Designing a minibinder against prefoldin subunit beta

The target is prefoldin subunit beta from Candidatus Marsarchaeota.

Target sequence: MSSQDKNAQLARLQEQLRVIIAERQRLELEIKETERVQKEIQALPEGTELYKSTGPVLYKSTTQEVLQGLEKYKAELNERLELYKTQESALRTEIERLRKSVMIQPKFGSEETQG

Starting binder sequence: MRLDVEVISAAEFARELAADPRLVVRELTYLSDGTVEAEVRRGDRTRRLRAPAAEVAPALRDYVERVRDAGAVDALVVRYRSRAFDIVYRLRLR

Predicted complex (target, then binder):
Amino acid sequence: MSSQDKNAQLARLQEQLRVIIAERQRLELEIKETERVQKEIQALPEGTELYKSTGPVLYKSTTQEVLQGLEKYKAELNERLELYKTQESALRTEIERLRKSVMIQPKFGSEETQG
Amino acid sequence: MRLDVEVISAAEFARELAADPRLVVRELTYLSDGTVEAEVRRGDRTRRLRAPAAEVAPALRDYVERVRDAGAVDALVVRYRSRAFDIVYRLRLR
């Protein structure tokens, strides 16, 4: 594989990594906000009427039902977060491997004078 | 008409709440991006103000304390909304 092909592949992998990082960060924010909501709901005075919305309709719920739903949702987000972290780690490893391959190969002449 | 959301700084949010004692916050909607939307009413005018939730929390606390002390407002609707949930409750103020 030529240095030019490796540089093109490196650019593609770096773009993929940028997308994965953005998705991981979005998930981390959503998990943090879900935890904040759990804490707010837990702190509500006894007897507070809670409702869930399905768009046009509100139906009554309990603190315990709401907290259970939030915990389940948070577990799903954490599972997805772990998948993105695994993909991120794999991309970083492949990028580093490819960078070392480019740096080790000697070249005839200067790459900068091609044109 | 659907109201446009006014995105403002925490300082502007605090100033809006303090500027007119007749202004009533009807609903607070906390969004999963860390912002809060306040539906505010003065007379028959309604506006929606959006600001960073953590930064405006002191101003909202001060507002709630003020309206509780005055006995002027019965309740505040608080909403937590994300893609996966939409939870509503009424915070009693008297």

All structures and outcomes here are computational predictions, and none has been tested experimentally.

1. Q: Binder Tyr30, in the first strand, grazes target Arg36, while binder Arg83, in a loop, has no lasting target contact. What follows from mutating Tyr30 to Arg and Arg83 to Phe? A: Predicted affinity decreases, so the starting binder remains the working design. Arg30 forms salt bridges with target Glu33 and Glu40 but lies near Arg36. Phe83 brushes target Tyr73, and binder Tyr80 gains a hydrogen bond to target Glu40. Repulsion between the arginines may outweigh these gains, though either mutation could be responsible.

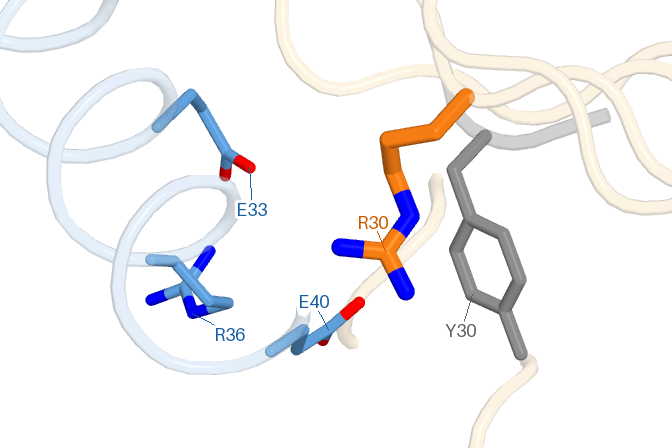
Binder Tyr30 (gray) to Arg (orange), with target Glu33, Arg36 and Glu40 in blue. Throughout, dashed lines are the polar contacts of just the one model drawn; only those that persist from model to model count as bonds in the text.

2. Q: Binder Gly34, in the second strand, lightly touches target Glu33, and binder Tyr80, in the fourth, rests against the target's helical Val37, Glu40 and Ile41. How do Gly34 to Lys and Tyr80 to Ser fare together? A: They are predicted to be severely damaging. The binder can no longer be placed reliably, so its contacts are unknown. Serine may leave a hydrophobic patch uncovered, or lysine may fit badly where glycine sat.

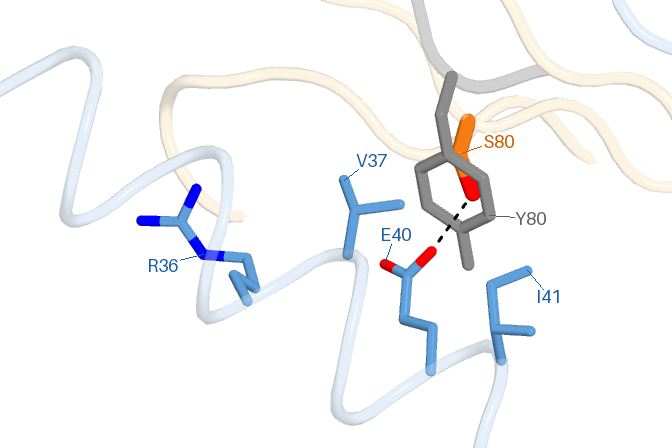
Binder Tyr80 to Ser, with target Arg36, Val37, Glu40 and Ile41.

3. Q: Binder loop residue Ser32 skims target Leu29 and Glu33. What does Ser32 to Gly do? A: Predicted affinity is essentially unchanged, and the mutation is not kept. Glycine makes similarly faint contact with target Glu30 and Glu33, suggesting that the serine side chain contributes little.

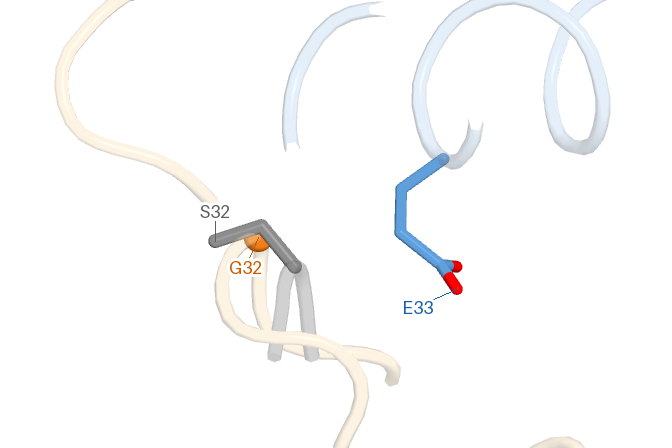
Binder Ser32 to Gly, beside target Glu33.

4. Q: Ala53, in the binder's second helix, has no persistent partner on the target. Does Ala53 to Thr matter? A: It is predicted to be tolerated, without a gain, so alanine stays. Threonine just reaches target Arg36, and binder Arg83 forms a salt bridge with target Glu30. These contacts apparently add little.

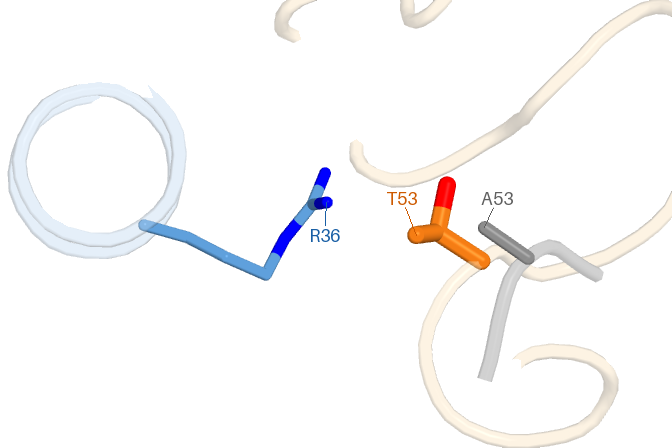
Binder Ala53 to Thr, beside target Arg36.

5. Q: Binder loop residue Ala84 lies against Tyr73 on a target helix. What is the effect of Ala84 to Leu? A: This design is a poorer predicted binder. Leucine meets the same tyrosine, and binder Arg83 gains a salt bridge to target Glu30. The extra bulk finds no new partner and may be awkward for the loop to accommodate.

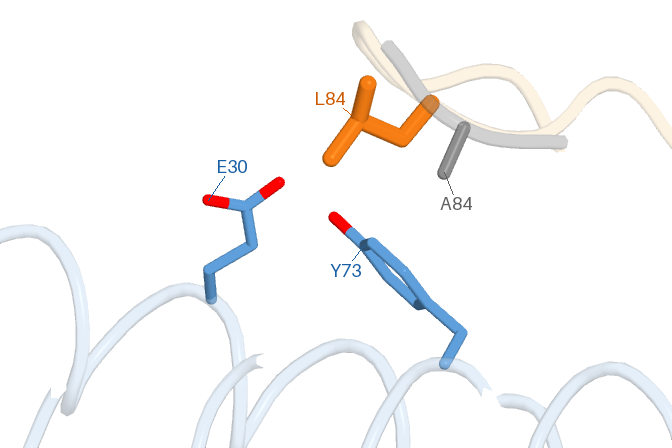
Binder Ala84 to Leu, with target Glu30 and Tyr73.

6. Q: Binder Tyr80 covers target Val37, Glu40 and Ile41. What happens with Tyr80 to Ile? A: Predicted affinity holds about level, and the working design keeps tyrosine. Isoleucine contacts only target Val37, while binder Arg90 gains a backbone hydrogen bond with target Glu49. Hydrophobic cover of Val37 may be enough here, or the new bond may offset the lost packing.

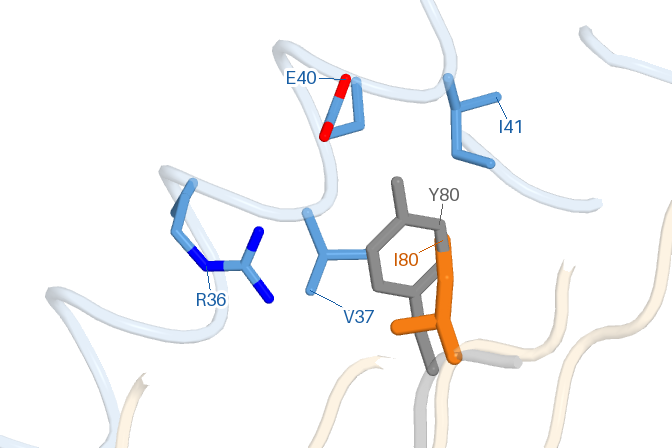
Binder Tyr80 to Ile, with target Arg36, Val37, Glu40 and Ile41.

7. Q: Binder loop residue Phe85 sits against target Leu70 and Tyr73. How does Phe85 to Tyr compare? A: It is predicted to stabilize the complex and enters the working design. Tyr85 keeps those partners and also reaches target Val37. The hydroxyl lengthens the side chain while preserving its ring, which probably helps it span the target's helices.

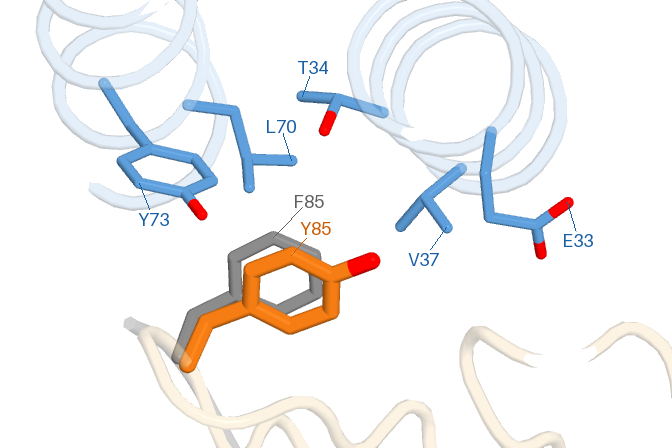
Binder Phe85 to Tyr, among target Glu33, Thr34, Val37, Leu70 and Tyr73.

8. Q: Binder Ala84, now next to Tyr85, still leans on target Tyr73. What comes of Ala84 to Gly? A: Predicted affinity increases, and Gly84 is carried forward. Glycine only grazes Tyr73, but binder Tyr85 now also packs against target Thr34. Glycine permits backbone angles that other residues disfavor, so it may let the loop seat the neighboring ring more fully.

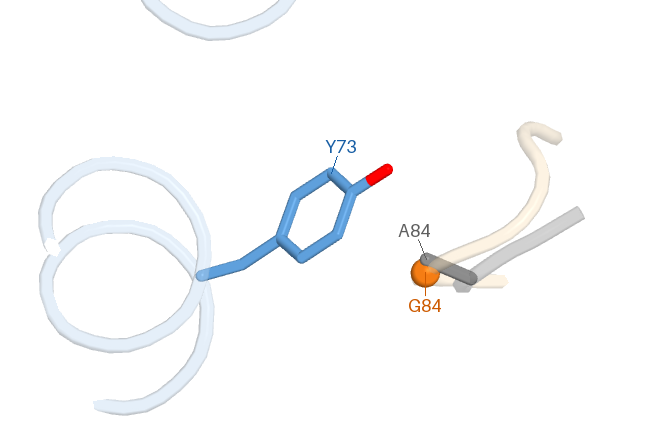
Binder Ala84 to Gly, beside target Tyr73.

9. Q: Binder Gly84 makes light contact with target Tyr73. What does Gly84 to Val bring? A: It is predicted to destabilize the complex greatly. Valine packs against Tyr73, but binder Tyr85 loses target Thr34. A side chain here probably restricts the loop, costing more than its own contact repays.

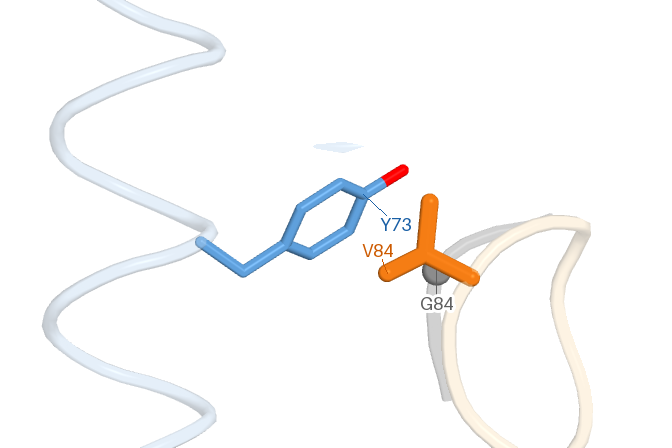
Binder Gly84 to Val, beside target Tyr73.

10. Q: Binder Leu31, in the first strand, has no consistent target contact, and the adjacent Ser32 brushes target Leu29, Glu30 and Glu33. What if Leu31 to His accompanies Ser32 to Gly? A: The pair is predicted to be advantageous, and both join the working design. His31 lightly touches target Glu33, Gly32 keeps serine's faint contacts, and binder Asp86 loses a hydrogen bond to target Ser53. Histidine may suit this acidic patch better than leucine, but such slight contacts explain little. Ser32 to Gly alone was neutral in an earlier working design, which does not establish its role here.

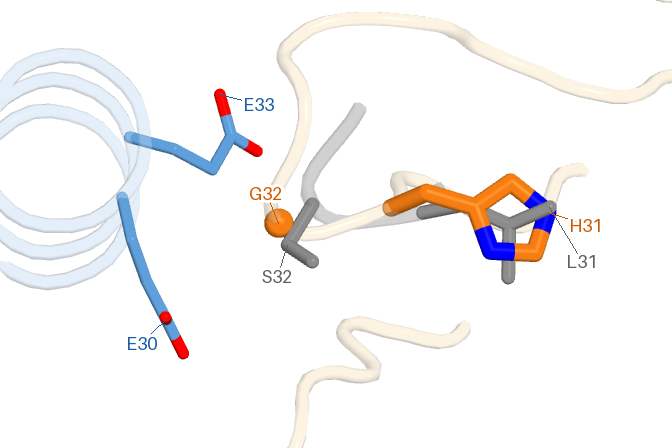
Binder Leu31 to His and Ser32 to Gly, with target Glu30 and Glu33.

11. Q: The backbone of binder Gly84 now hydrogen bonds to target Tyr73, and binder Tyr85 contacts target Thr34, Val37, Leu70 and Tyr73. What results from Gly84 to Ala with Tyr85 to Phe? A: Predicted affinity is far lower. Ala84 trades the hydrogen bond for packing, and Phe85 retains only target Leu70 and Tyr73. Binder Ser82 loses its hydrogen bond to target Glu30, although binder Asp86 regains its bond to target Ser53. The whole loop seems less well seated, with each mutation's share unclear.

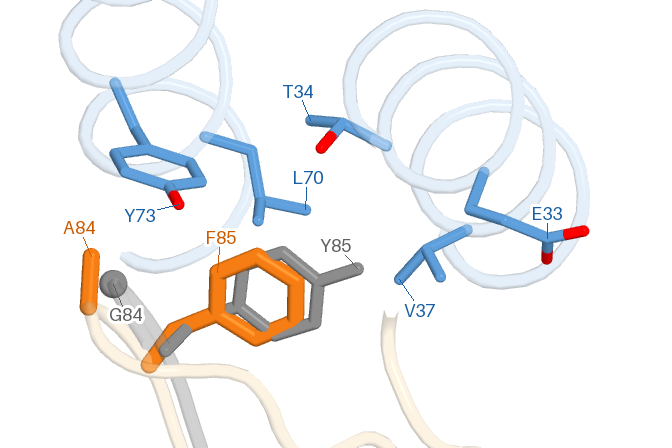
Binder Gly84 to Ala and Tyr85 to Phe, among target Glu33, Thr34, Val37, Leu70 and Tyr73.

12. Q: In the same binder loop, Ser82 hydrogen bonds to target Glu30. How does Ser82 to Phe fare? A: The mutation is predicted to be damaging. Phe82 packs against target Thr34, Val37, Leu70 and Tyr73, while binder Tyr85 leaves target Thr34 and Val37 and meets Thr54. The hydrogen bonds from binder Ser82 and Gly84 disappear. Binder Tyr80 gains a hydrogen bond to target Glu40, and binder Arg83 settles against target Tyr73. The new ring probably competes with Tyr85 for the same surface, rearranging the loop at a net cost.

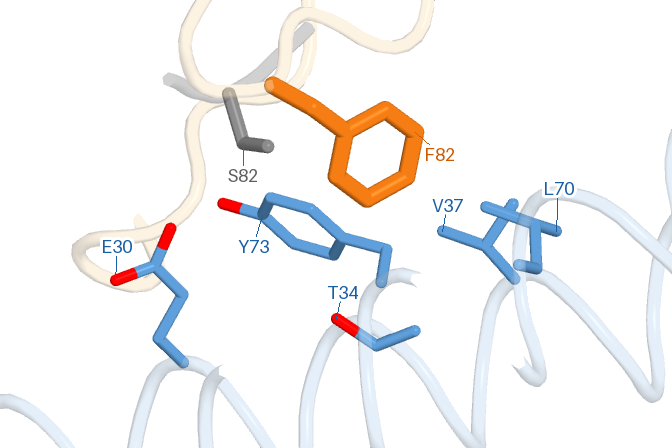
Binder Ser82 to Phe, among target Glu30, Thr34, Val37, Leu70 and Tyr73.

13. Q: Binder Gly84 bonds through its backbone to target Tyr73. What does Gly84 to Ala do alone? A: It gives a much poorer predicted binder. Alanine packs against Tyr73 instead, binder Tyr85 loses target Thr34 and Val37, and binder Ser82 loses target Glu30. Binder Asp86 recovers its hydrogen bond to target Ser53. Even a methyl group appears enough to keep the neighboring tyrosine from its preferred position.

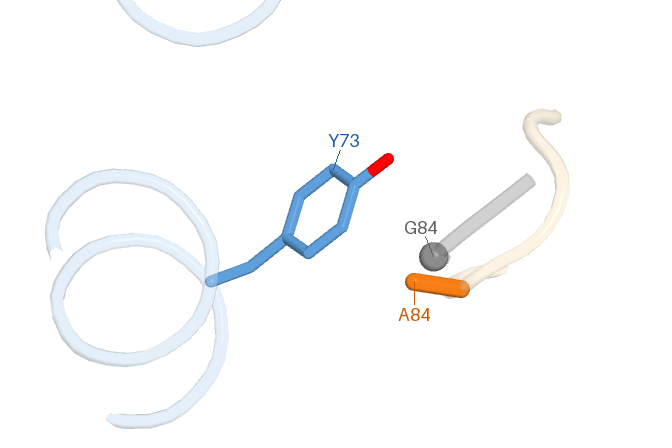
Binder Gly84 to Ala, beside target Tyr73.

14. Q: Val88, in the binder's fifth strand, pairs backbone to backbone with Tyr51 in a target strand. Does Val88 to Leu change anything? A: Predicted affinity stays about the same, and valine is retained. Leucine preserves the hydrogen bond and adds packing against target Tyr51 and Leu58. The backbone pairing likely matters more here than side chain size.

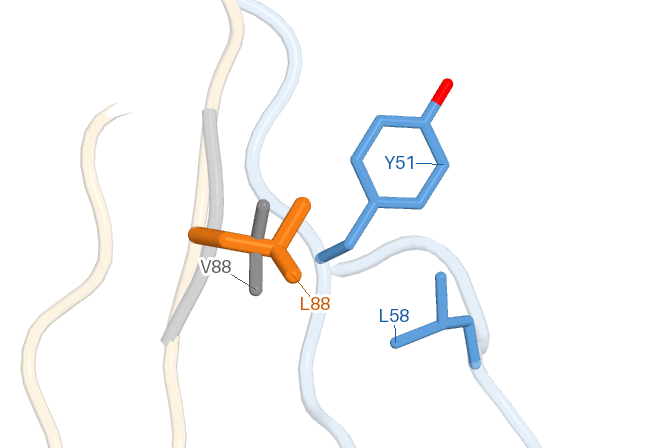
Binder Val88 to Leu, with target Tyr51 and Leu58.

15. Q: Binder Tyr89, next along that strand, nestles against target loop residues Leu44, Thr48 and Leu50. What follows from Tyr89 to Glu? A: Predicted affinity decreases. Glutamate keeps only target Leu44, though binder Asp86 regains its hydrogen bond to target Ser53. A carboxylate is probably a poor substitute for a broad ring on this largely nonpolar patch.

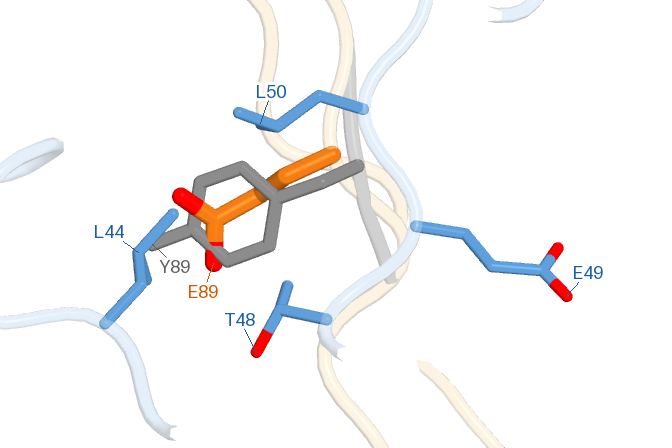
Binder Tyr89 to Glu, with target Leu44, Thr48, Glu49 and Leu50.

16. Q: Binder Gly84 and Val88 make backbone hydrogen bonds to target Tyr73 and Tyr51, respectively. How do Gly84 to His and Val88 to Phe perform together? A: They are predicted to destabilize the complex. His84 hydrogen bonds to target Tyr73 and packs against it, while Phe88 keeps the strand pairing and adds packing with target Tyr51 and Leu58. Binder Tyr85 again loses target Thr34. That pattern suggests the loss of glycine is the cause, but neither mutation is tested alone.

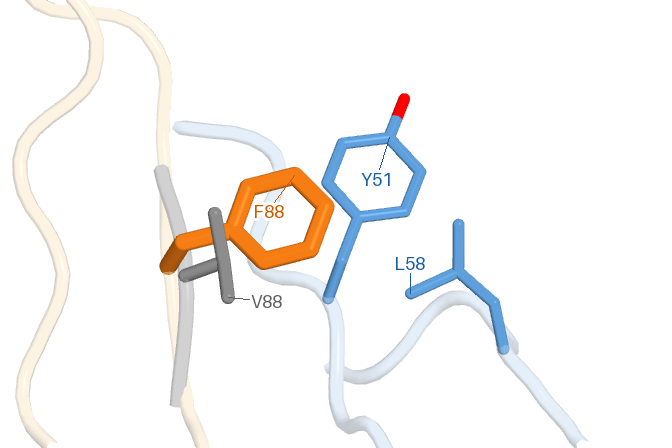
Binder Val88 to Phe, with target Tyr51 and Leu58.

The best overall is design 10, which carries Leu31 to His, Ser32 to Gly, Ala84 to Gly and Phe85 to Tyr. Its interface is confidently modelled, and its predicted affinity is far higher than the starting binder's.

Final binder sequence: MRLDVEVISAAEFARELAADPRLVVRELTYHGDGTVEAEVRRGDRTRRLRAPAAEVAPALRDYVERVRDAGAVDALVVRYRSRGYDIVYRLRLR

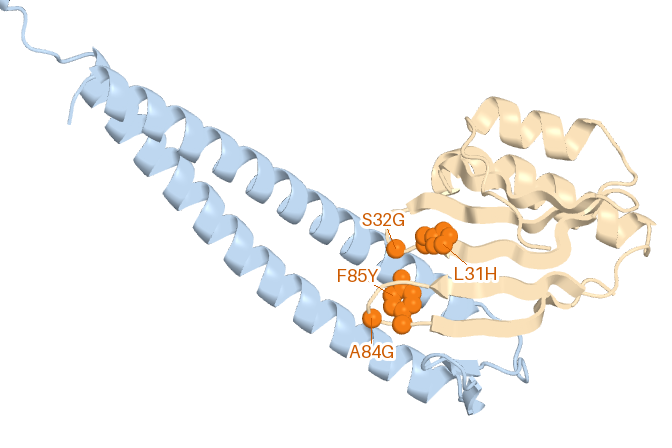
The final complex, with the target pale blue, the binder pale orange and side chains that differ from the start as orange spheres.

Against this target, the predictions favor a binder loop with tyrosine at position 85, spanning target Thr34, Val37, Leu70 and Tyr73, and glycine at 84, its backbone bonded to target Tyr73. At binder position 82, a small serine bonded to target Glu30 is preferred to a competing aromatic ring. Binder His31 and Gly32 are favored as a pair beside the target's glutamates.

The predicted interface also rests on strand pairing, from binder Asp86 and Val88 to target Ser53 and Tyr51, with hydrophobic contacts alongside. Binder Tyr89 covers target Leu44, Thr48 and Leu50, and binder Ile87, never varied, meets target Val66 and Leu70. Either tyrosine or isoleucine serves at binder position 80, over target Val37.

The predictions argue against adding a side chain at binder position 84 or placing an acidic residue at 89. Less certainly, since these came in paired mutations, they disfavor serine at 80 and arginine at 30, where tyrosine rests against target Arg36. Extra packing brings no predicted benefit when it disturbs binder Tyr85.